Changing a nanobody against N-(5'-phosphoribosyl)anthranilate isomerase

Our target is N-(5'-phosphoribosyl)anthranilate isomerase from Selenomonadaceae.

The target sequence is: MLVKICGIKTNEAADAVVEGNGDFLGMIFVKGRKRYLDPGLAEGISSKHKSIKKVGVFLDEDLERVNTIADFTCIDYVQLHGHESAEYASKIGLPVIKAFRWHDDFDVEAINKYPCEIVLIESFNKKTNGGTGEVFNWHEAAKEIKMIKKPVLIAGGITEDNIFELKELFPDDNIGVDVSSSLEINNCKSPEKIRSFLKKSKGI

The starting nanobody, numbered sequentially along its chain, is: QVQLQESGGGLVQPGGSLRLSCAASGSVSLILFEGWYRQPPGKQREWVATIAKPGVLIYADSVKGRFAISRDNAKNTVYLQMNDLKPEDTAVYYCNARTETSRSWGQGTQVTVSS

Backbone model:
């Protein structure tokens, strides 16, 4: 199972991801988010953690700025978390993770055509018009997710307690998880929680 | 090899301005990124601003709107214009240049913002 740990802001948290054999380390470049990381600090984390795939997260950012930050910070993947077009994504100089929100009219054919290496699926709350971090109904989504012809990361509300339910639903699929808030204490990533989660998720 | 020399530091009152300069010499054609870092008293070095080709500018949140980075290609010199200076801007400011394979630092220049 692929495991992405997102919202990394410190070397200590990054150390925990590497020690636990996490697959991806996520750093957020979306201004206004509480987990936002200055590009200079991200570059410092990258230089000390060369063995892990690093993901930079962006939301409807200027293309030239994305490519410049990606080069400066030495990340390995660009995650596009907004409404970025296929044409926009095709001009990114690195492999792309594209986030899509689960909803009733989910378009698998369009997702399969999108120029990205990895698909990320998260919940969408129509009342708030945004992602909530809540667990969406995996059982309802499973049929459509299985038709996606790319590696898939499931995001929103993933914990040590519910990850086995997810794995049982997708036993033979190349399904992974993207985890952030459940690994925090007082809005800070806990290295201990990261190690515990990775020991459990990578041990299965 | 890239060598860097900072200048322009000093003592300034809150609300004042300073302009830092960083002259580069050596293998300057290999430079991909140039920028400024600072080390406040008793704290770790922190990133301030970066300039990349062609003129893409990136700033730390704490200085955005007050500081401006620029480059004079004819002089191989990068500038940091610092406006509306605050006591928390007090630090040793370091110039940095990065190539594909190496990173170079200047010796630092002191900026002190005090009434």
């Amino acid at each position: 199972m692929l495991v992405k740990i997102c919202g990394i802001k410190t070397n200590e948290a990054a150390d925990a991801v590497v020690e636990g054999n996490g697959d991806f380390l996520g750093m957020i470049f979306v201004k206004g988010r509480k987990r936002y990381l200055d590009p200079g600090l991200a570059e410092g984390i990258s230089s000390k953690h060369k063995s892990i795939k690093k993901v930079g997260v962006f939301l409807d950012e200027d293309l030239e700025r994305v490519n410049t930050i990606a080069d400066f910070t030495c990340i390995d993947y660009v995650q596009l978390h907004g409404h970025e077009s296929a044409e926009y994504a095709s001009k990114i100089g690195l492999p792309v993770i594209k986030a899509f929100r689960w909803h009733d009219d989910f378009d698998v054919e369009a997702i399969n055509k999108y120029p990205c290496e990895i698909v990320l699926i998260e919940s969408f709350n129509k009342k708030t018009n945004g992602g909530t971090g809540e667990v969406f109904n995996w059982h309802e989504a499973a049929k459509e997710i299985k038709m996606i012809k790319k590696p898939v990361l499931i995001a929103g509300g993933i914990t040590e307690d519910n990850i086995f339910e997810l794995k049982e639903l997708f036993p033979d699929d190349n399904i992974g998880v993207d985890v952030s808030s459940s690994l925090e204490i007082n809005n800070c990533k806990s290295p201990e929680k990261i190690r515990s989660f990775l020991k459990k998720s990578k041990g299965i | 090899q890239v060598q860097l020399q900072e200048s322009g530091g000093g003592l300034v009152q809150p609300g004042g301005s300073l302009r830092l300069s960083c002259a580069a010499s050596g293998s300057v054609s290999l430079i991909l990124f140039e920028g400024w870092y600072r080390q406040p008293p008793g704290k770790q070095r922190e990133w301030v601003a970066t300039i990349a080709k062609p003129g893409v500018l990136i700033y730390a949140d704490s200085v955005k709107g007050r500081f401006a980075i620029s480059r004079d290609n004819a002089k191989n010199t990068v500038y940091l214009q610092m406006n509306d200076l605050k006591p928390e801007d007090t630090a040793v400011y370091y110039c940095n240049a990065r190539t594909e394979t190496s990173r170079s630092w200047g010796q630092g220049t002191q900026v002190t913002v005090s009434s």

Every structure and every effect on binding here comes from computation, not from experiment.

We begin with two changes in the binder's CDR2, T50I and P54G, and their predicted effect is to improve binding over the starting design. At position 50, threonine already rests against the target's F72, and isoleucine keeps that contact with a wholly nonpolar side chain. At position 54, proline and glycine alike only graze the target's E64, although glycine allows the backbone much more freedom. The contacts don't explain the gain, and we can't assign it to either change alone. We keep both, and this design becomes the incumbent, our best so far.

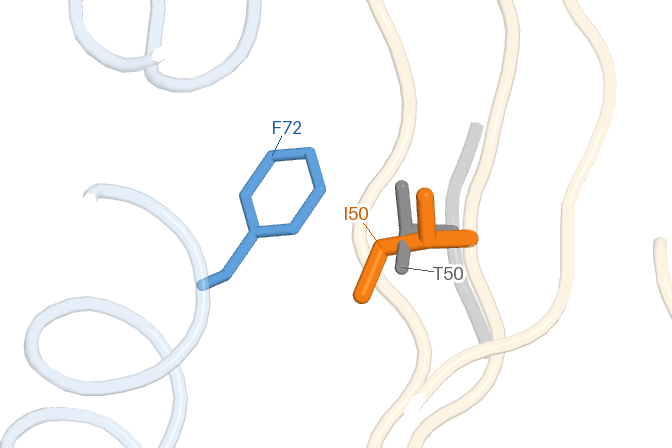
The binder's T50I change beside target F72, with the old side chain in gray, the new one in orange and the target in blue. In every panel, a dashed line is a polar contact in that particular model; a bond that most other predictions lack is treated as absent in the text.

In the next trial we swap in G54N, which is expected to make the nanobody a stronger binder. Glycine has no side chain to offer the nearby target helix. Asparagine brings a short amide that can donate or accept a hydrogen bond, and it forms one with the target's T68. That new bond is the likely source of the gain, and N54 joins the incumbent.

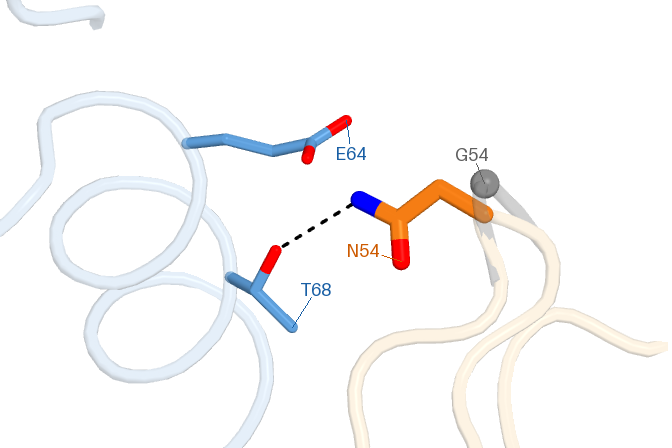
Binder change G54N, with target E64 and T68.

Staying in CDR2, we try A52V, and it falls far short of the incumbent in predicted binding. Alanine lies just within reach of the target's T68. With valine, the model no longer places the binder with any confidence, so we have no new contacts to read. Perhaps there is no room for two more methyl groups so close to the helix. Alanine stays.

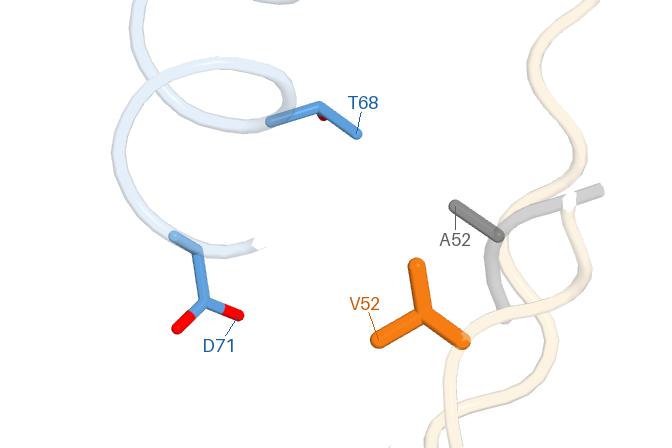
Binder change A52V, with target T68 and D71.

Now we move to CDR1 for F33E, after which the modelled interface is plausibly less stable. The phenylalanine lies against the target's D71 and F72. Glutamate gives up that packing and puts a negative charge near the negative D71. Elsewhere, the binder's D61 loses its salt bridge to target K31, and the binder's R98 loses both its salt bridge to target E43 and its hydrogen bond to the backbone of F72. Repulsion and lost packing probably both contribute, and we keep the phenylalanine.

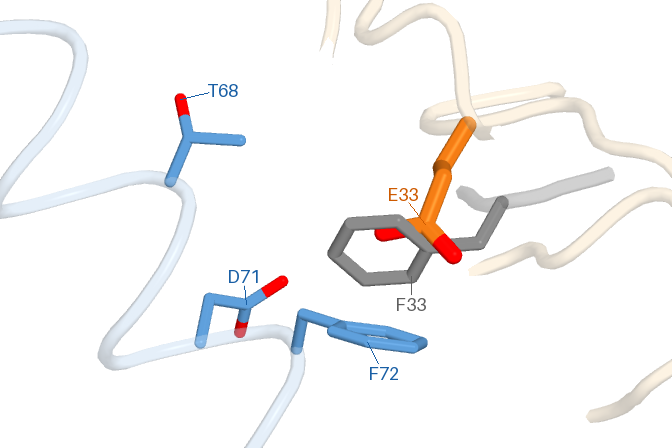
Binder change F33E, with target T68, D71 and F72.

Next come L32N in CDR1 and I58L in CDR2, and the modelled complex suggests that together they tighten binding. Neither leucine nor asparagine at 32 holds a steady contact with the target. At 58, isoleucine touches the target's P39 and I69, whereas leucine, branching one carbon farther out, touches I69 and F72. A better fit on that hydrophobic patch is a reasonable guess, though the trial doesn't separate the two changes. Both go forward.

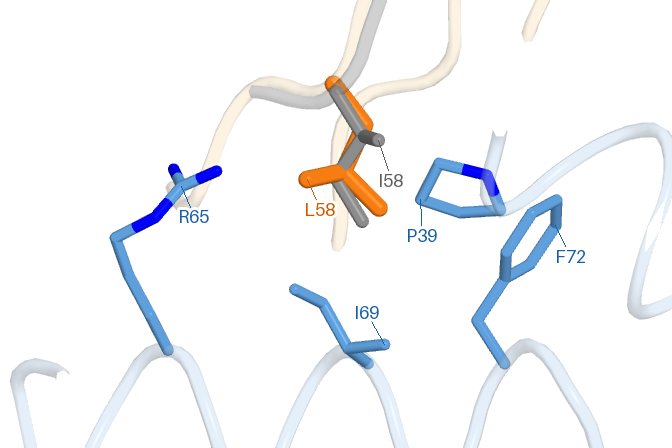
Binder change I58L, with target P39, R65, I69 and F72.

What does F33V do to binding? The prediction is a large reduction. Valine is nonpolar, but it is much shorter than phenylalanine, so it loses the target's F72 and only brushes D71. The binder's V56 picks up a contact with target R65, which evidently doesn't compensate. It seems that position 33 needs reach as well as hydrophobicity, and the incumbent stands.

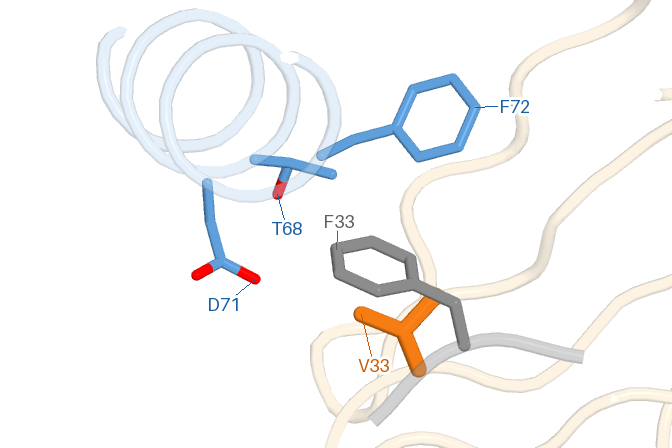
Binder change F33V, with target T68, D71 and F72.

Swapping in K53R should leave us, by the calculation, with about as good a binder as before. This CDR2 position makes no lasting contact with the target as either lysine or arginine. We have traded one long, positive side chain for another where neither has a partner, so a tie is understandable. We stay with lysine.

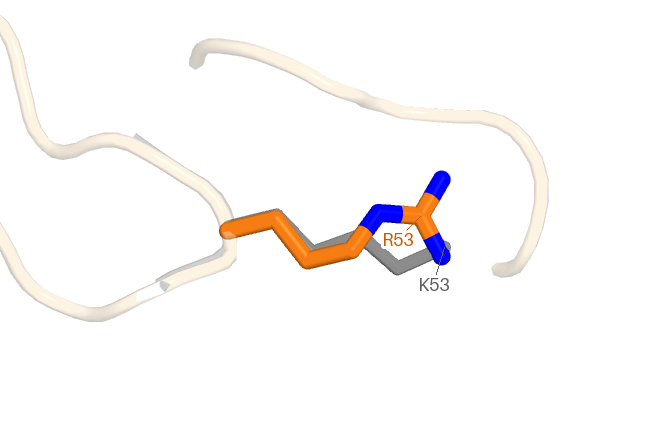
Binder change K53R, with no target residue close enough to draw.

We return to CDR1 with F33L, which outperforms the incumbent in predicted binding. Leucine reaches farther than valine and preserves phenylalanine's packing against the target's D71 and F72. Meanwhile CDR2 adjusts: the binder's A52 and L58 come to rest on target T68, and V56 on R65, while L58 lets go of F72. My reading is that leucine is long enough to cover its patch and, in this background, lets the neighboring loop settle closer. L33 is carried forward.

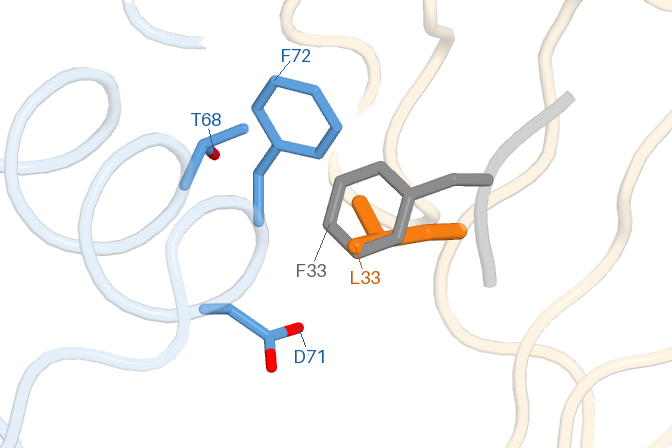
Binder change F33L, with target T68, D71 and F72.

After V56L, in CDR2, the computed interface looks far less stable. Valine sits across three target residues, E64, R65 and T68, and leucine keeps only the first two. The binder's N54 also switches its hydrogen bond from T68 to E64. So one extra carbon and a different branch point cost two links to T68, which suggests that compact valine holds this loop in position on the helix. We keep V56.

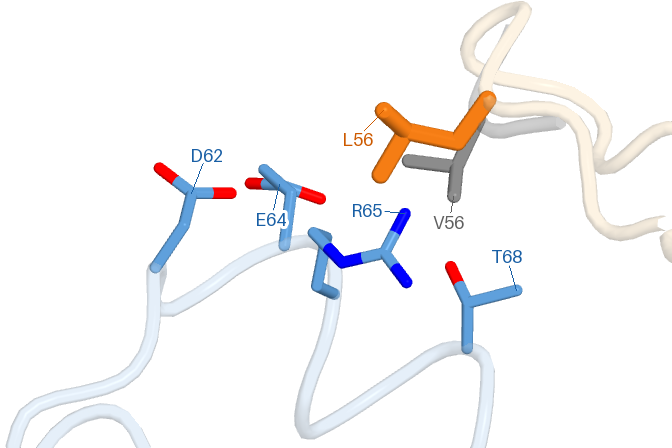
Binder change V56L, with target D62, E64, R65 and T68.

The following trial combines N32F with V56L, and the modelled complex points to much looser binding. Phenylalanine at 32 leans on the target's D71, which asparagine hardly reaches, but the binder's L33 loses its own contact there. L56 again misses target T68, and both the A52 packing and the N54 hydrogen bond to that residue disappear. Since V56L alone is already very costly, we learn little about F32 except that it doesn't rescue the design. Neither change is kept.

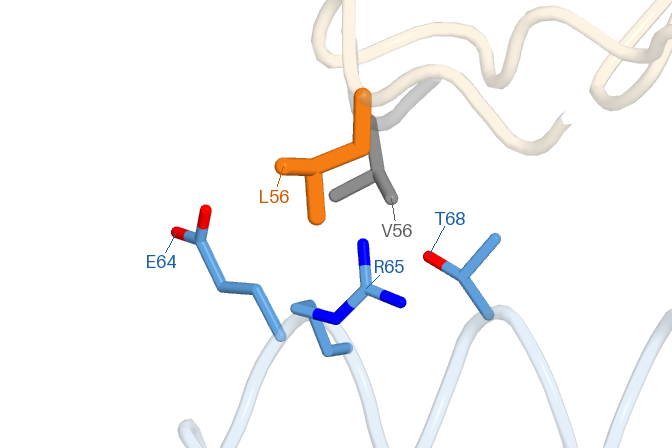
Binder change V56L, made together with N32F, with target E64, R65 and T68.

We then change position 32 by itself, with N32G, and the predicted effect is to reduce binding. Asparagine's slight touch on the target's D71 vanishes, and the binder's A52 no longer packs against T68. Glycine may make CDR1 more mobile and so disturb its neighbor, though contacts this small offer only a partial explanation. The incumbent keeps N32.

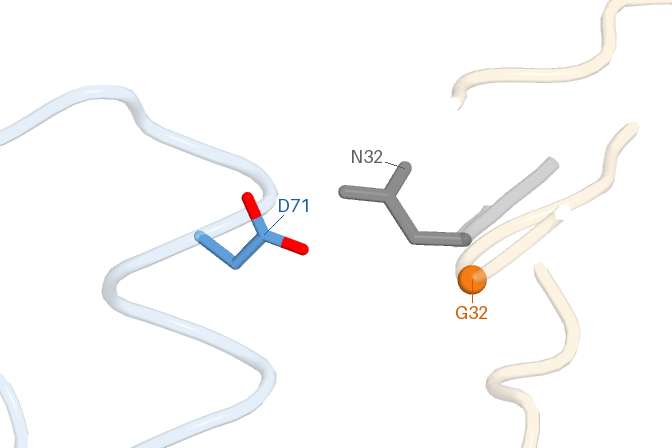
Binder change N32G, with target D71.

Swapping in L33R and L57W together is expected to leave a far weaker binder. In the incumbent, L33 covers the target's D71 and F72, while L57, in CDR2, just skims R65. The variant yields no reliable arrangement of the complex. Arginine might seem a natural partner for D71, but it puts a charge where a nonpolar group meets F72, and tryptophan adds considerable bulk. Either could be responsible, and we drop both.

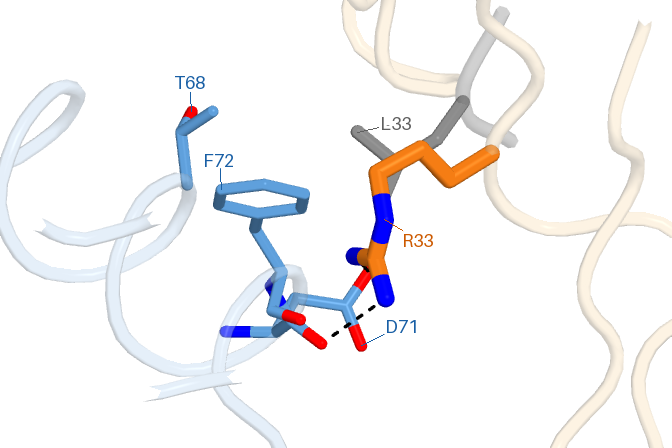
Binder change L33R, with target T68, D71 and F72.

With L57M alone, the design roughly matches the incumbent in predicted binding. Methionine, like leucine, makes only glancing contact with the target's R65. The two are similar in size and both nonpolar, and this side chain appears to contribute little directly. Leucine remains.

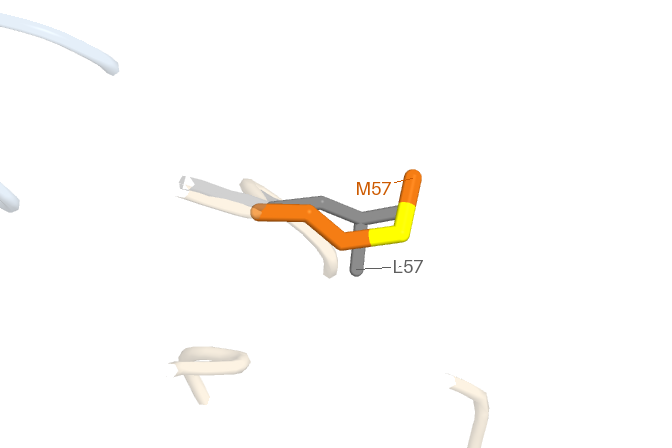
Binder change L57M, with no target residue close enough to draw.

Now we restore the original threonine with I50T, and the modelled interface is plausibly more stable. Threonine has only a light touch on the target's F72, where isoleucine packs against it, but the binder's L58 regains its contact with that ring. The smaller residue may be making room for L58. Notice that T50I came in alongside P54G, so it never showed a benefit by itself, and its surroundings have changed since. T50 goes into the incumbent.

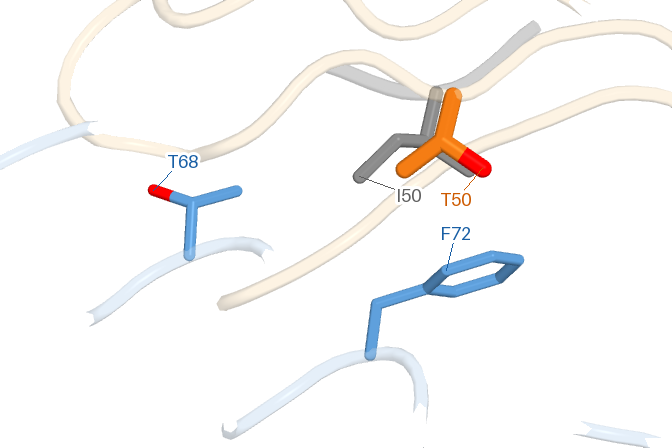
Binder change I50T, with target T68 and F72.

Our next pair is V56K and Y59R, both in CDR2, and the modelled complex suggests that they loosen binding greatly. Lysine forms a salt bridge with the target's E64 and still lies against E64 and T68, but it loses valine's contact with R65. Position 59 has no steady partner before or after. The binder's T50 gains packing on target F72, yet three hydrogen bonds go: binder N54 to target T68, the binder's L57 backbone to target R65, and binder Y37 to target E43. We can't divide the blame, but the new salt bridge apparently fails to pay for what is lost. Both changes are discarded.

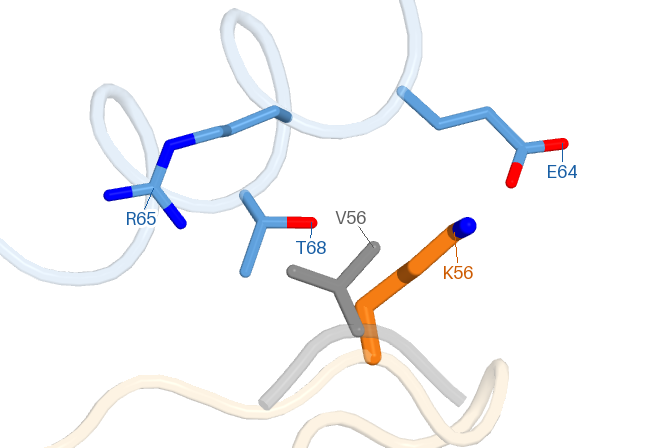
Binder change V56K, with target E64, R65 and T68.

We turn to three changes in CDR1, L30G, N32K and L33F, whose joint predicted effect is to improve binding. Position 30 stays out of steady contact. In the current incumbent N32 hydrogen-bonds to the target's D71, and lysine replaces this with a salt bridge. Phenylalanine at 33 covers D71 and F72, as leucine does. The binder also gains packing from T50 on target F72 and from N54 on target E64, plus a backbone hydrogen bond from its D61 to target D38, while its Y37 loses the bond to target E43. Charge pairing at D71 is an attractive explanation, but no change is isolated, and we can't say that phenylalanine now beats leucine. All three are adopted.

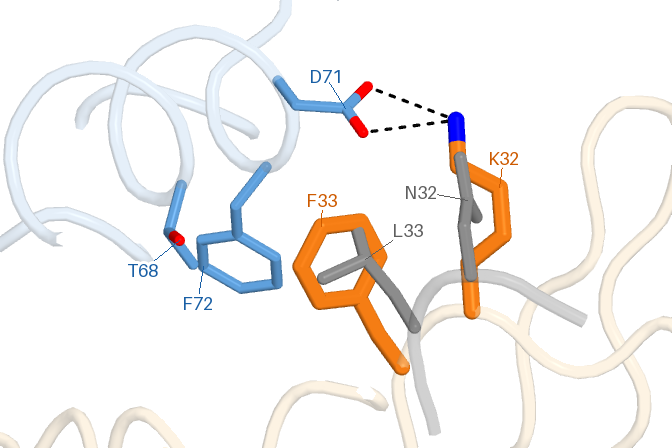
Binder changes L33F and N32K, with target T68, D71 and F72.

Swapping in F33G and L57A gives what is predicted to be a much weaker binder. Glycine leaves position 33 with no steady hold on the target, and with alanine at 57 the backbone hydrogen bond to target R65 is lost. The binder's N54 loses both E64 and T68, and V56 slips off E64. The binder's R98 gains packing and a salt bridge at target D71, and L58 reaches T68, but these do not make up the difference. Removing the ring is the likelier cause, given what valine does at 33, although L57A may contribute. We keep neither.

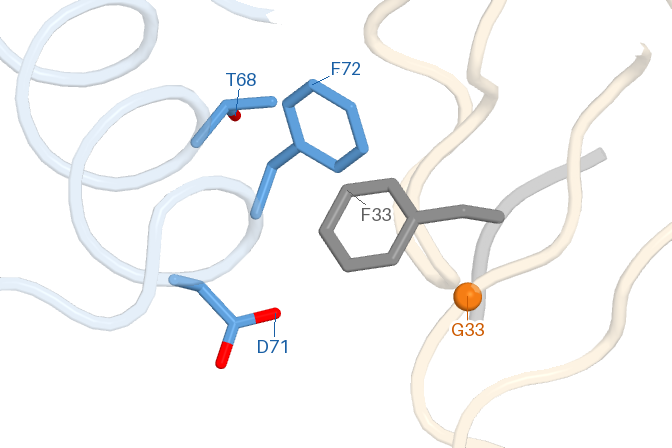
Binder change F33G, with target T68, D71 and F72.

That leaves the design from the L30G, N32K and L33F trial as the best overall. It differs from the start by L30G, L32K, P54N and I58L, its modelled interface is confident, and its predicted binding is far better.

Its sequence is: QVQLQESGGGLVQPGGSLRLSCAASGSVSGIKFEGWYRQPPGKQREWVATIAKNGVLLYADSVKGRFAISRDNAKNTVYLQMNDLKPEDTAVYYCNARTETSRSWGQGTQVTVSS

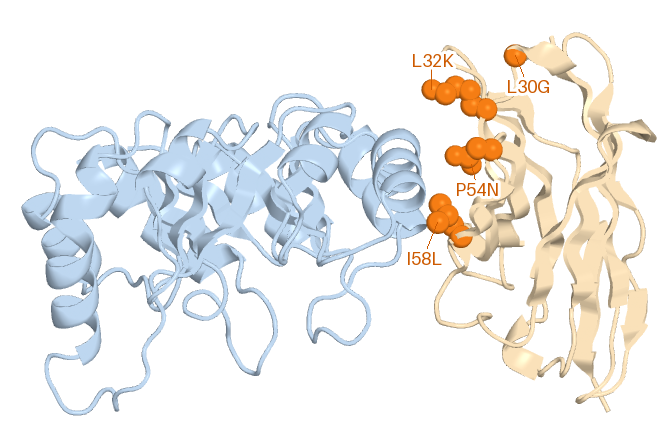
The whole final complex, with the target in pale blue, the binder in pale orange and the side chains that differ from the start as orange spheres.

So what does this target want? The predictions favor a binder that follows the helical stretch from the target's E64 to F72 and surrounds F72 with largely nonpolar contacts. Binder position 33 does best with a sizeable hydrophobic side chain, phenylalanine or leucine, supported by W47, a modest threonine at 50 and leucine at 58. Along the helix, they favor alanine at 52, compact valine at 56 and an asparagine at 54 that hydrogen-bonds to the target's T68, with the backbone at 57 bonding to R65.

They also favor positive charges beside the target's acidic residues: the binder's K32 at D71, and its R98 and R103 at E43. That evidence is softer, because K32 arrives with other changes, and the two CDR3 arginines, like framework W47, are never varied. Conservative changes at 53 and 57 make little predicted difference. What the predictions advise against is a short or acidic side chain at 33, glycine at 32, more bulk at 52 or 56, and any new contact that comes at the cost of the binder's hold on the target's T68.